# Reshaping a nanobody against a DUF2190 protein

The starting design is a 124-residue nanobody that lays all three of its binding loops (CDRs) across the strands and neighbouring loops of a DUF2190 domain-containing protein from Rhodobacterales. All structures and outcomes here are computed rather than measured, and real binding may differ.

Target sequence: MTMFKTPYAKGLLTPPTPYVAGAEMVAIYTFAFTKAYSAATDIIELGPLPGGAKLTGATLIGDGLGALTADVGLMTGESGALADSEGSQRALTTALLFDAASVNDNESNATLGACLGIPAEIAARGIGATLSGNVAAGAAKTLTLLLRYTF

Starting nanobody: QVQLQQSGGGLVQAGGSLRLSCAASGRDFYIIYTGWFRQAPGKEREFVGGININDGETTYADSVRGRFTISRDDAKATVYLQMNSLKPEDTAVYYCATKVIIRRYGKYRLETIWGQGTQVTVSS

This is the structural model for those sequences.
Amino acid sequence: MTMFKTPYAKGLLTPPTPYVAGAEMVAIYTFAFTKAYSAATDIIELGPLPGGAKLTGATLIGDGLGALTADVGLMTGESGALADSEGSQRALTTALLFDAASVNDNESNATLGACLGIPAEIAARGIGATLSGNVAAGAAKTLTLLLRYTF
Amino acid sequence: QVQLQQSGGGLVQAGGSLRLSCAASGRDFYIIYTGWFRQAPGKEREFVGGININDGETTYADSVRGRFTISRDDAKATVYLQMNSLKPEDTAVYYCATKVIIRRYGKYRLETIWGQGTQVTVSS
């Protein structure tokens, strides 16, 4: 069982914040499959939706993953944490940006409804992904989430 | 449009070292990953190593692990492949390939851009 994290999910890098109110920002979270991913046990925390941020869009891009789908959305527990507040494995909540979206060498955009279903909150929230199948470690296999948001 | 310019390479004795460079230029792109590949005559192109630009994590093929090192200079948008303890079997044309996100027609797309290739020859 592995929870994979990007540096943004670990808190080692910070997504962009604006100098002026209302500016649209873009955060890009890329996970490279340098180790095998198991659909039975693994989850990927891609990075935070910053506290106070209001989503204006999201794009999910799979490359080298094959004919798989992904669920992408808010995770349980605090952004970047190893476990949820009760010490259990963190998981996706029902607040999804992508529900079984294709990651077969393609780009998908979140619906407006999915973005609106995730209101701004004071605390940063982790965005995670699960895949419909296993991914063997391999050269240049990636899953990328591009977030667009305002404050 | 993104372009990659490779440099370095050449002829070197076994046990020697070379450093290859892969410089990106252009506008309106986000680099997410750079990989190095090589192709010897009569063989299929093989992965040598790569770097995830988000976290700096590097990976290497077993055949080069411990001898080759990937690094980067973000100010120059350049990725390097340092090749040490070279062997005749490392002789090949080396390519860098960079995954970029570009905005086209209001949508974000992932493209892979390849460098032109550079010859590395290791004599025994």

Numbering runs sequentially along each chain, not by an antibody scheme. The binder's CDR1 rests on target Ile28, Thr30 and Ala140, while CDR2 hydrogen-bonds to Thr30 and Thr34. CDR3 covers the target's nonpolar Ile61 and Leu146 and forms a salt bridge with Asp63.

## Candidate 1

Problem: How does changing the binder's isoleucine 53 to tryptophan and arginine 103 to tyrosine affect affinity?

Solution: Predicted affinity increases, and both replacements are kept. Neither position, in CDR2 and CDR3 respectively, steadily touches the target before or after. Binder Tyr33 gains a contact with target Thr142, so the benefit may be indirect, but it cannot be assigned to either replacement.

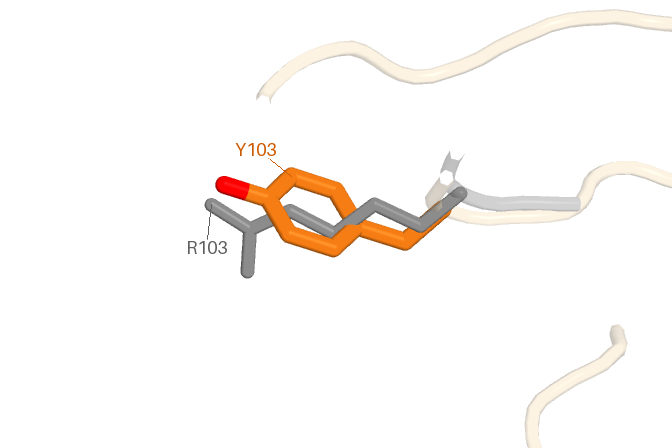
Arginine 103 to tyrosine, with the old side chain gray and the new one orange; target residues, blue in other close-ups, are too distant to appear. Only one of the repeated predictions is pictured each time, with dashes for its possible hydrogen bonds; the text goes by what most predictions agree on, which may be fewer bonds.

## Candidate 2

Problem: Is binding preserved on changing isoleucine 101 to leucine and threonine 112 to proline?

Solution: No, predicted binding falls far below that of the best design so far, and the binder cannot be reliably placed. In CDR3, Ile101 had packed against target Ile28 and Ile61, while Thr112 only grazed Asp63. Leucine's different branching may spoil the fit, or proline may distort the loop.

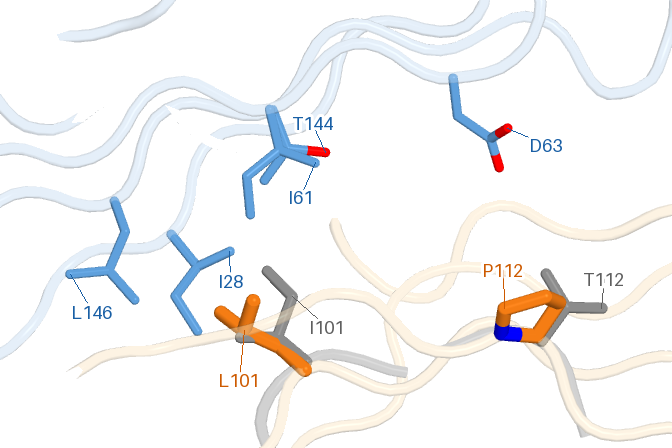
Isoleucine 101 to leucine and threonine 112 to proline, with target Ile28, Ile61 and Asp63.

## Candidate 3

Problem: Does changing threonine 59 to serine and leucine 110 to valine give a better, worse or equivalent binder?

Solution: A far worse binder is predicted, with no dependable pose. Thr59 in CDR2 had rested on target Thr34. Leu110 in CDR3 had covered target Ile61 and Asp63, its backbone hydrogen-bonding to Glu107. Each replacement removes a carbon, possibly loosening the packing.

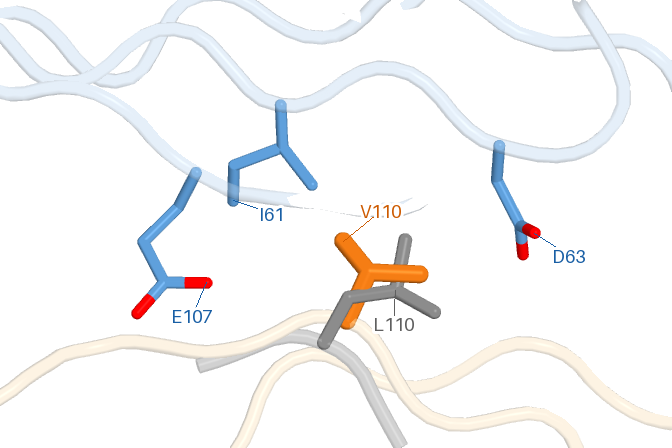
Leucine 110 to valine, beside target Ile61, Asp63 and Glu107.

## Candidate 4

Problem: Is binding worse or better after changing asparagine 54 to glutamine?

Solution: Worse, by prediction. This CDR2 position keeps its hydrogen bond to the backbone of target Thr30, adds one to the Ile28 backbone, and reaches Tyr8 and Tyr29. However, binder Tyr33 loses target Thr142, and binder Asn52 loses Ala32. The longer amide seems to gain local contacts at its neighbours' expense.

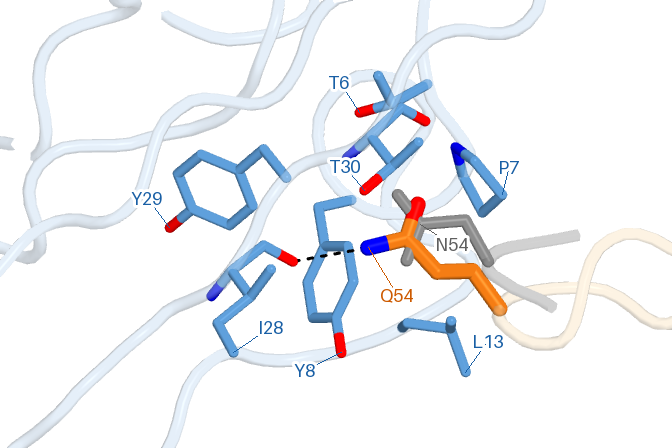
Asparagine 54 to glutamine, near target Tyr8, Ile28, Tyr29 and Thr30.

## Candidate 5

Problem: What happens to affinity on changing tyrosine 33 to serine and leucine 110 to valine?

Solution: Computed affinity drops sharply, leaving the binder's placement uncertain. Serine lacks the ring that CDR1's Tyr33 laid against target Ala140 and Thr142, and valine has less reach toward Ile61. Val110 also appeared in candidate 3, which makes it suspect, though neither candidate isolates it.

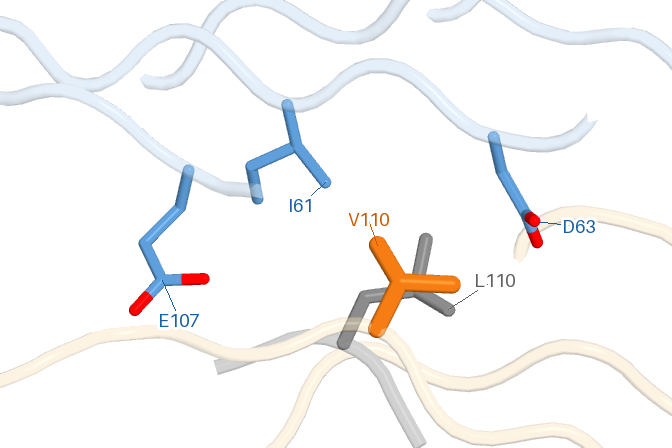
Leucine 110 to valine, with target Ile61, Asp63 and Glu107.

## Candidate 6

Problem: Does binding hold after changing tyrosine 30 to leucine and asparagine 52 to tryptophan?

Solution: No, it is expected to weaken greatly, and no convincing complex emerges. Tyr30 in CDR1 had leaned on target Ile28, and Asn52 in CDR2 on Ala32. Leucine may replace the flat ring poorly, or bulky tryptophan may crowd the target strand.

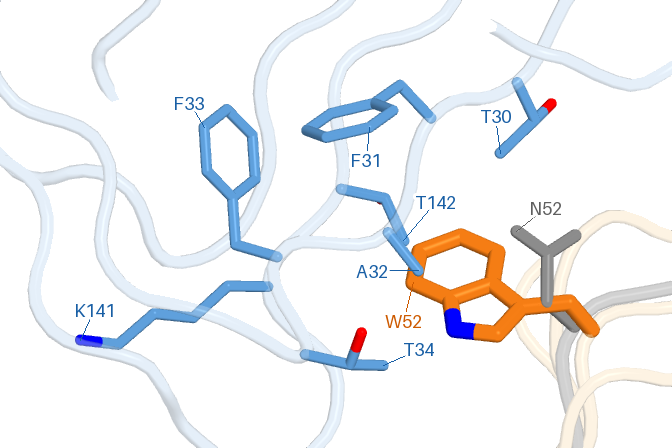
Asparagine 52 to tryptophan, overlaid on the earlier pose near target Thr30, Ala32 and Thr142.

## Candidate 7

Problem: Evaluate asparagine 54 to alanine with tyrosine 108 to arginine: better, worse or equivalent?

Solution: Far worse in the model, with no settled arrangement. Alanine lacks the amide suited to bonding with the backbone of target Thr30. Tyr108 in CDR3 had lain against target Leu146 and Arg148, so arginine there could bring like charges together.

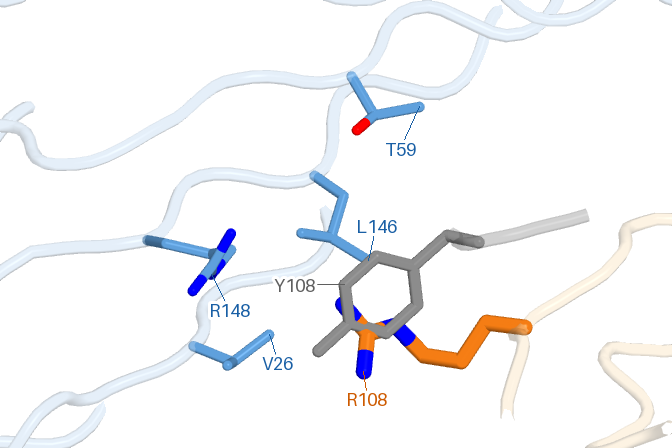
Tyrosine 108 to arginine, beside target Leu146 and Arg148.

## Candidate 8

Problem: Is binding worse or better on changing tyrosine 33 to phenylalanine and tyrosine 108 to glycine?

Solution: Predicted binding is much worse, and the pose is unreliable. Phenylalanine removes only a hydroxyl, whereas glycine removes the whole side chain that met target Leu146 and Arg148. The latter is the larger chemical change, but either could matter.

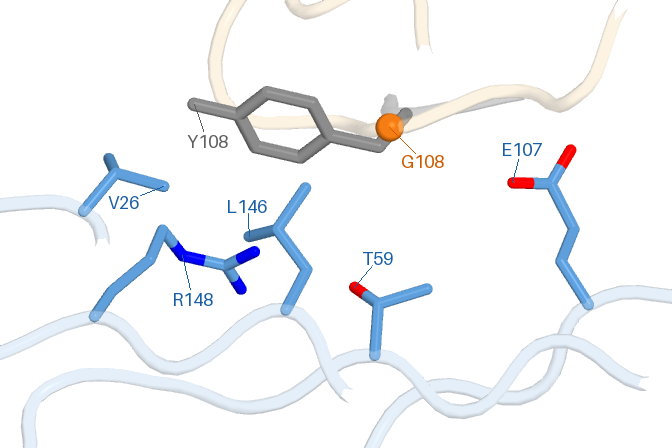
Tyrosine 108 to glycine, near target Val26, Leu146 and Arg148.

## Candidate 9

Problem: How does affinity respond to changing aspartate 55 to tyrosine and tyrosine 108 to phenylalanine?

Solution: Modelled affinity decreases steeply, with no trustworthy structure to inspect. Asp55 in CDR2 had touched target Pro7, in a helix, where a large ring may not fit. Alternatively, the hydroxyl of binder Tyr108 may be important.

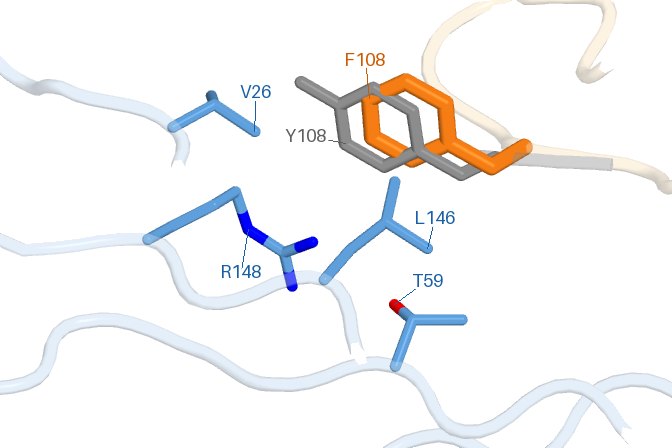
Tyrosine 108 to phenylalanine, with target Leu146 and Arg148.

## Candidate 10

Problem: Is binding preserved on changing aspartate 55 to glycine?

Solution: It is predicted to be preserved and improved, so Gly55 joins Trp53 and Tyr103 in the best design so far. Where aspartate packed against target Pro7, glycine merely brushes Pro7 and Leu13. Removing charge and bulk beside these nonpolar residues may help, as may a more flexible loop.

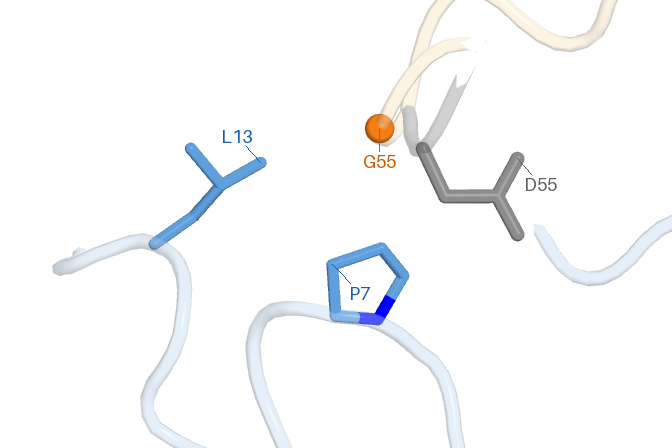
Aspartate 55 to glycine, near target Pro7 and Leu13.

## Candidate 11

Problem: Does changing arginine 104 to glutamate make a better, worse or equivalent binder?

Solution: A roughly equivalent one is predicted, and the replacement is not adopted. Neither side chain at this CDR3 position makes lasting contact with the target, which probably explains why reversing the charge matters so little.

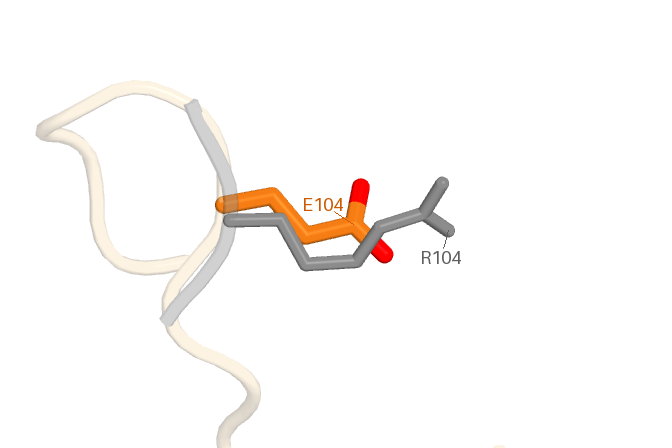
Arginine 104 to glutamate, with no target residue close enough to draw.

## Candidate 12

Problem: Is binding worse or better after changing isoleucine 101 to tyrosine and arginine 109 to glutamate?

Solution: Much worse binding is expected, and the binder finds no clear position. Its Ile101 had nestled among target Ile28, Ile61 and Leu146, where tyrosine may be too large. Arg109, also in CDR3, had touched target Glu107, which could repel a glutamate.

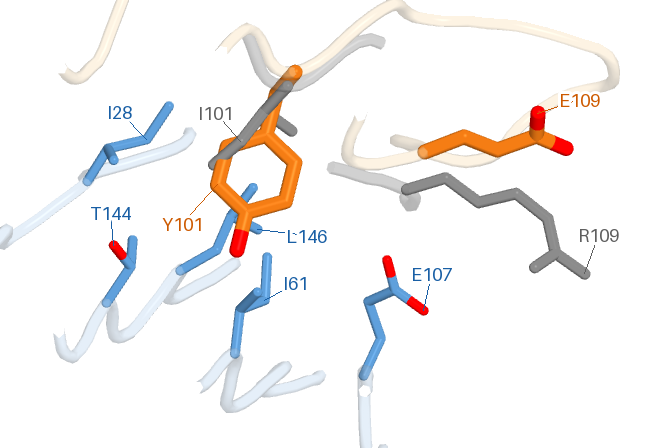
Isoleucine 101 to tyrosine and arginine 109 to glutamate, overlaid on the earlier pose beside target Ile28, Ile61 and Glu107.

## Candidate 13

Problem: What does changing asparagine 52 to tyrosine and glutamate 57 to serine do to affinity?

Solution: Predicted affinity decreases. In CDR2, position 52 trades a hydrogen bond to the backbone of target Thr30 for one to that of Ala140, and reaches Thr142. Meanwhile, binder Lys99 loses its bond to Ala140 and binder Tyr33 its contact with Thr142, suggesting that the new ring displaces them. The shorter Ser57 also gives up glutamate's hydrogen bond and packing with target Thr34.

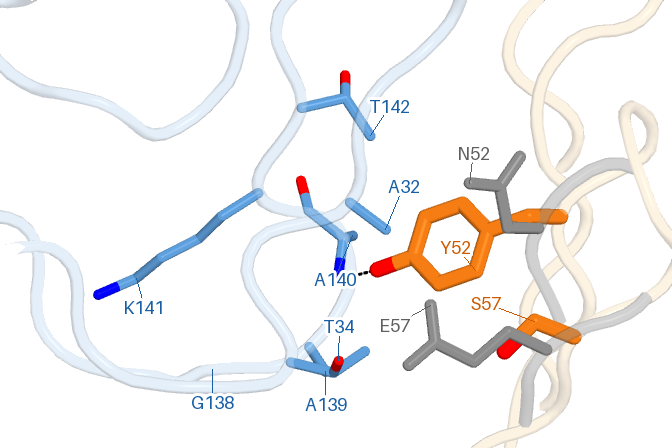
Asparagine 52 to tyrosine and glutamate 57 to serine, with target Ala32, Thr34, Ala140 and Thr142.

## Candidate 14

Problem: Is binding maintained on changing isoleucine 32 to leucine and tyrosine 33 to phenylalanine?

Solution: No, computed binding is greatly reduced, without a credible pose. In CDR1, Ile32 had contacted target Thr30, and Tyr33 had met Ala140 and Thr142. Both replacements are conservative, and these contacts do not readily explain so large a loss. Phe33, shared with candidate 8, is a possible cause.

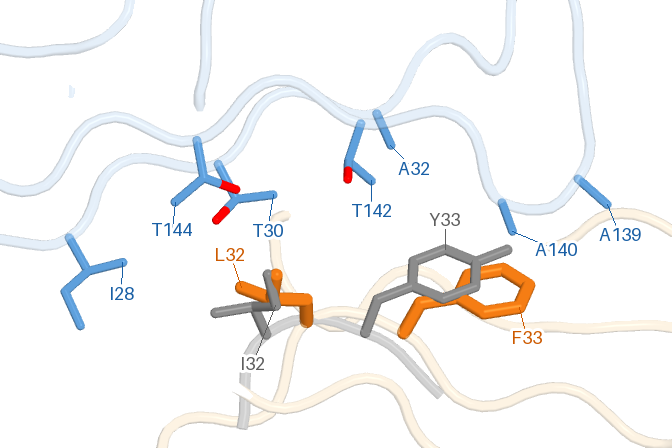
Isoleucine 32 to leucine and tyrosine 33 to phenylalanine, near target Thr30, Ala140 and Thr142.

## Candidate 15

Problem: Evaluate arginine 104 to glutamate with glutamate 111 to tyrosine: better, worse or equivalent?

Solution: A better binder is predicted, and both replacements are kept. Glu104 alone made little difference, which points to Tyr111 or the combination. Neither CDR3 position holds a steady target contact before or after, so the mechanism is unclear.

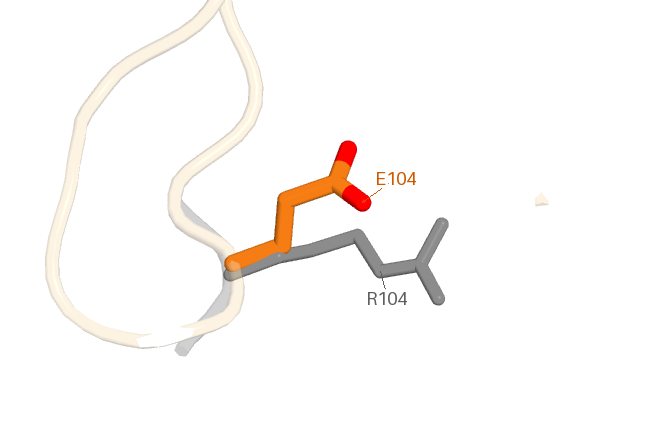
Arginine 104 to glutamate, with the target too distant to show.

## What the target wants

The best design overall is candidate 15, carrying Trp53, Gly55, Tyr103, Glu104 and Tyr111. It is predicted to bind far better than the starting design, with moderate confidence in the interface.

Final nanobody: QVQLQQSGGGLVQAGGSLRLSCAASGRDFYIIYTGWFRQAPGKEREFVGGINWNGGETTYADSVRGRFTISRDDAKATVYLQMNSLKPEDTAVYYCATKVIIYEYGKYRLYTIWGQGTQVTVSS

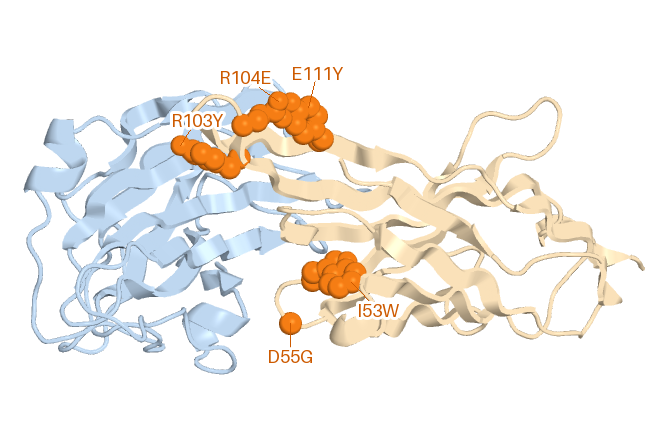
The final complex, with the target pale blue, the binder pale orange and side chains that differ from the start as orange spheres.

The predictions favor keeping the binder's nonpolar and aromatic contacts: Ile101 and Leu110 on target Ile61, Tyr30 on Ile28, Ile32 on Thr30, Tyr33 on Ala140 and Thr142, and Tyr108 on Leu146 and Arg148. They also favor short amides at binder positions 52 and 54, bonding to the backbone of target Thr30, and Glu57 and Thr59 beside target Thr34. The binder's positive Lys99, never varied, and Arg109 form salt bridges with target Asp63 and Glu107, respectively.

Most replacements come in pairs, so individual requirements remain tentative. Still, the predictions discourage resizing the main contact residues, even conservatively, or setting like charges face to face. They favor changes at the margins instead: glycine at binder position 55, and aromatic side chains at loop positions that make no steady contact with the target.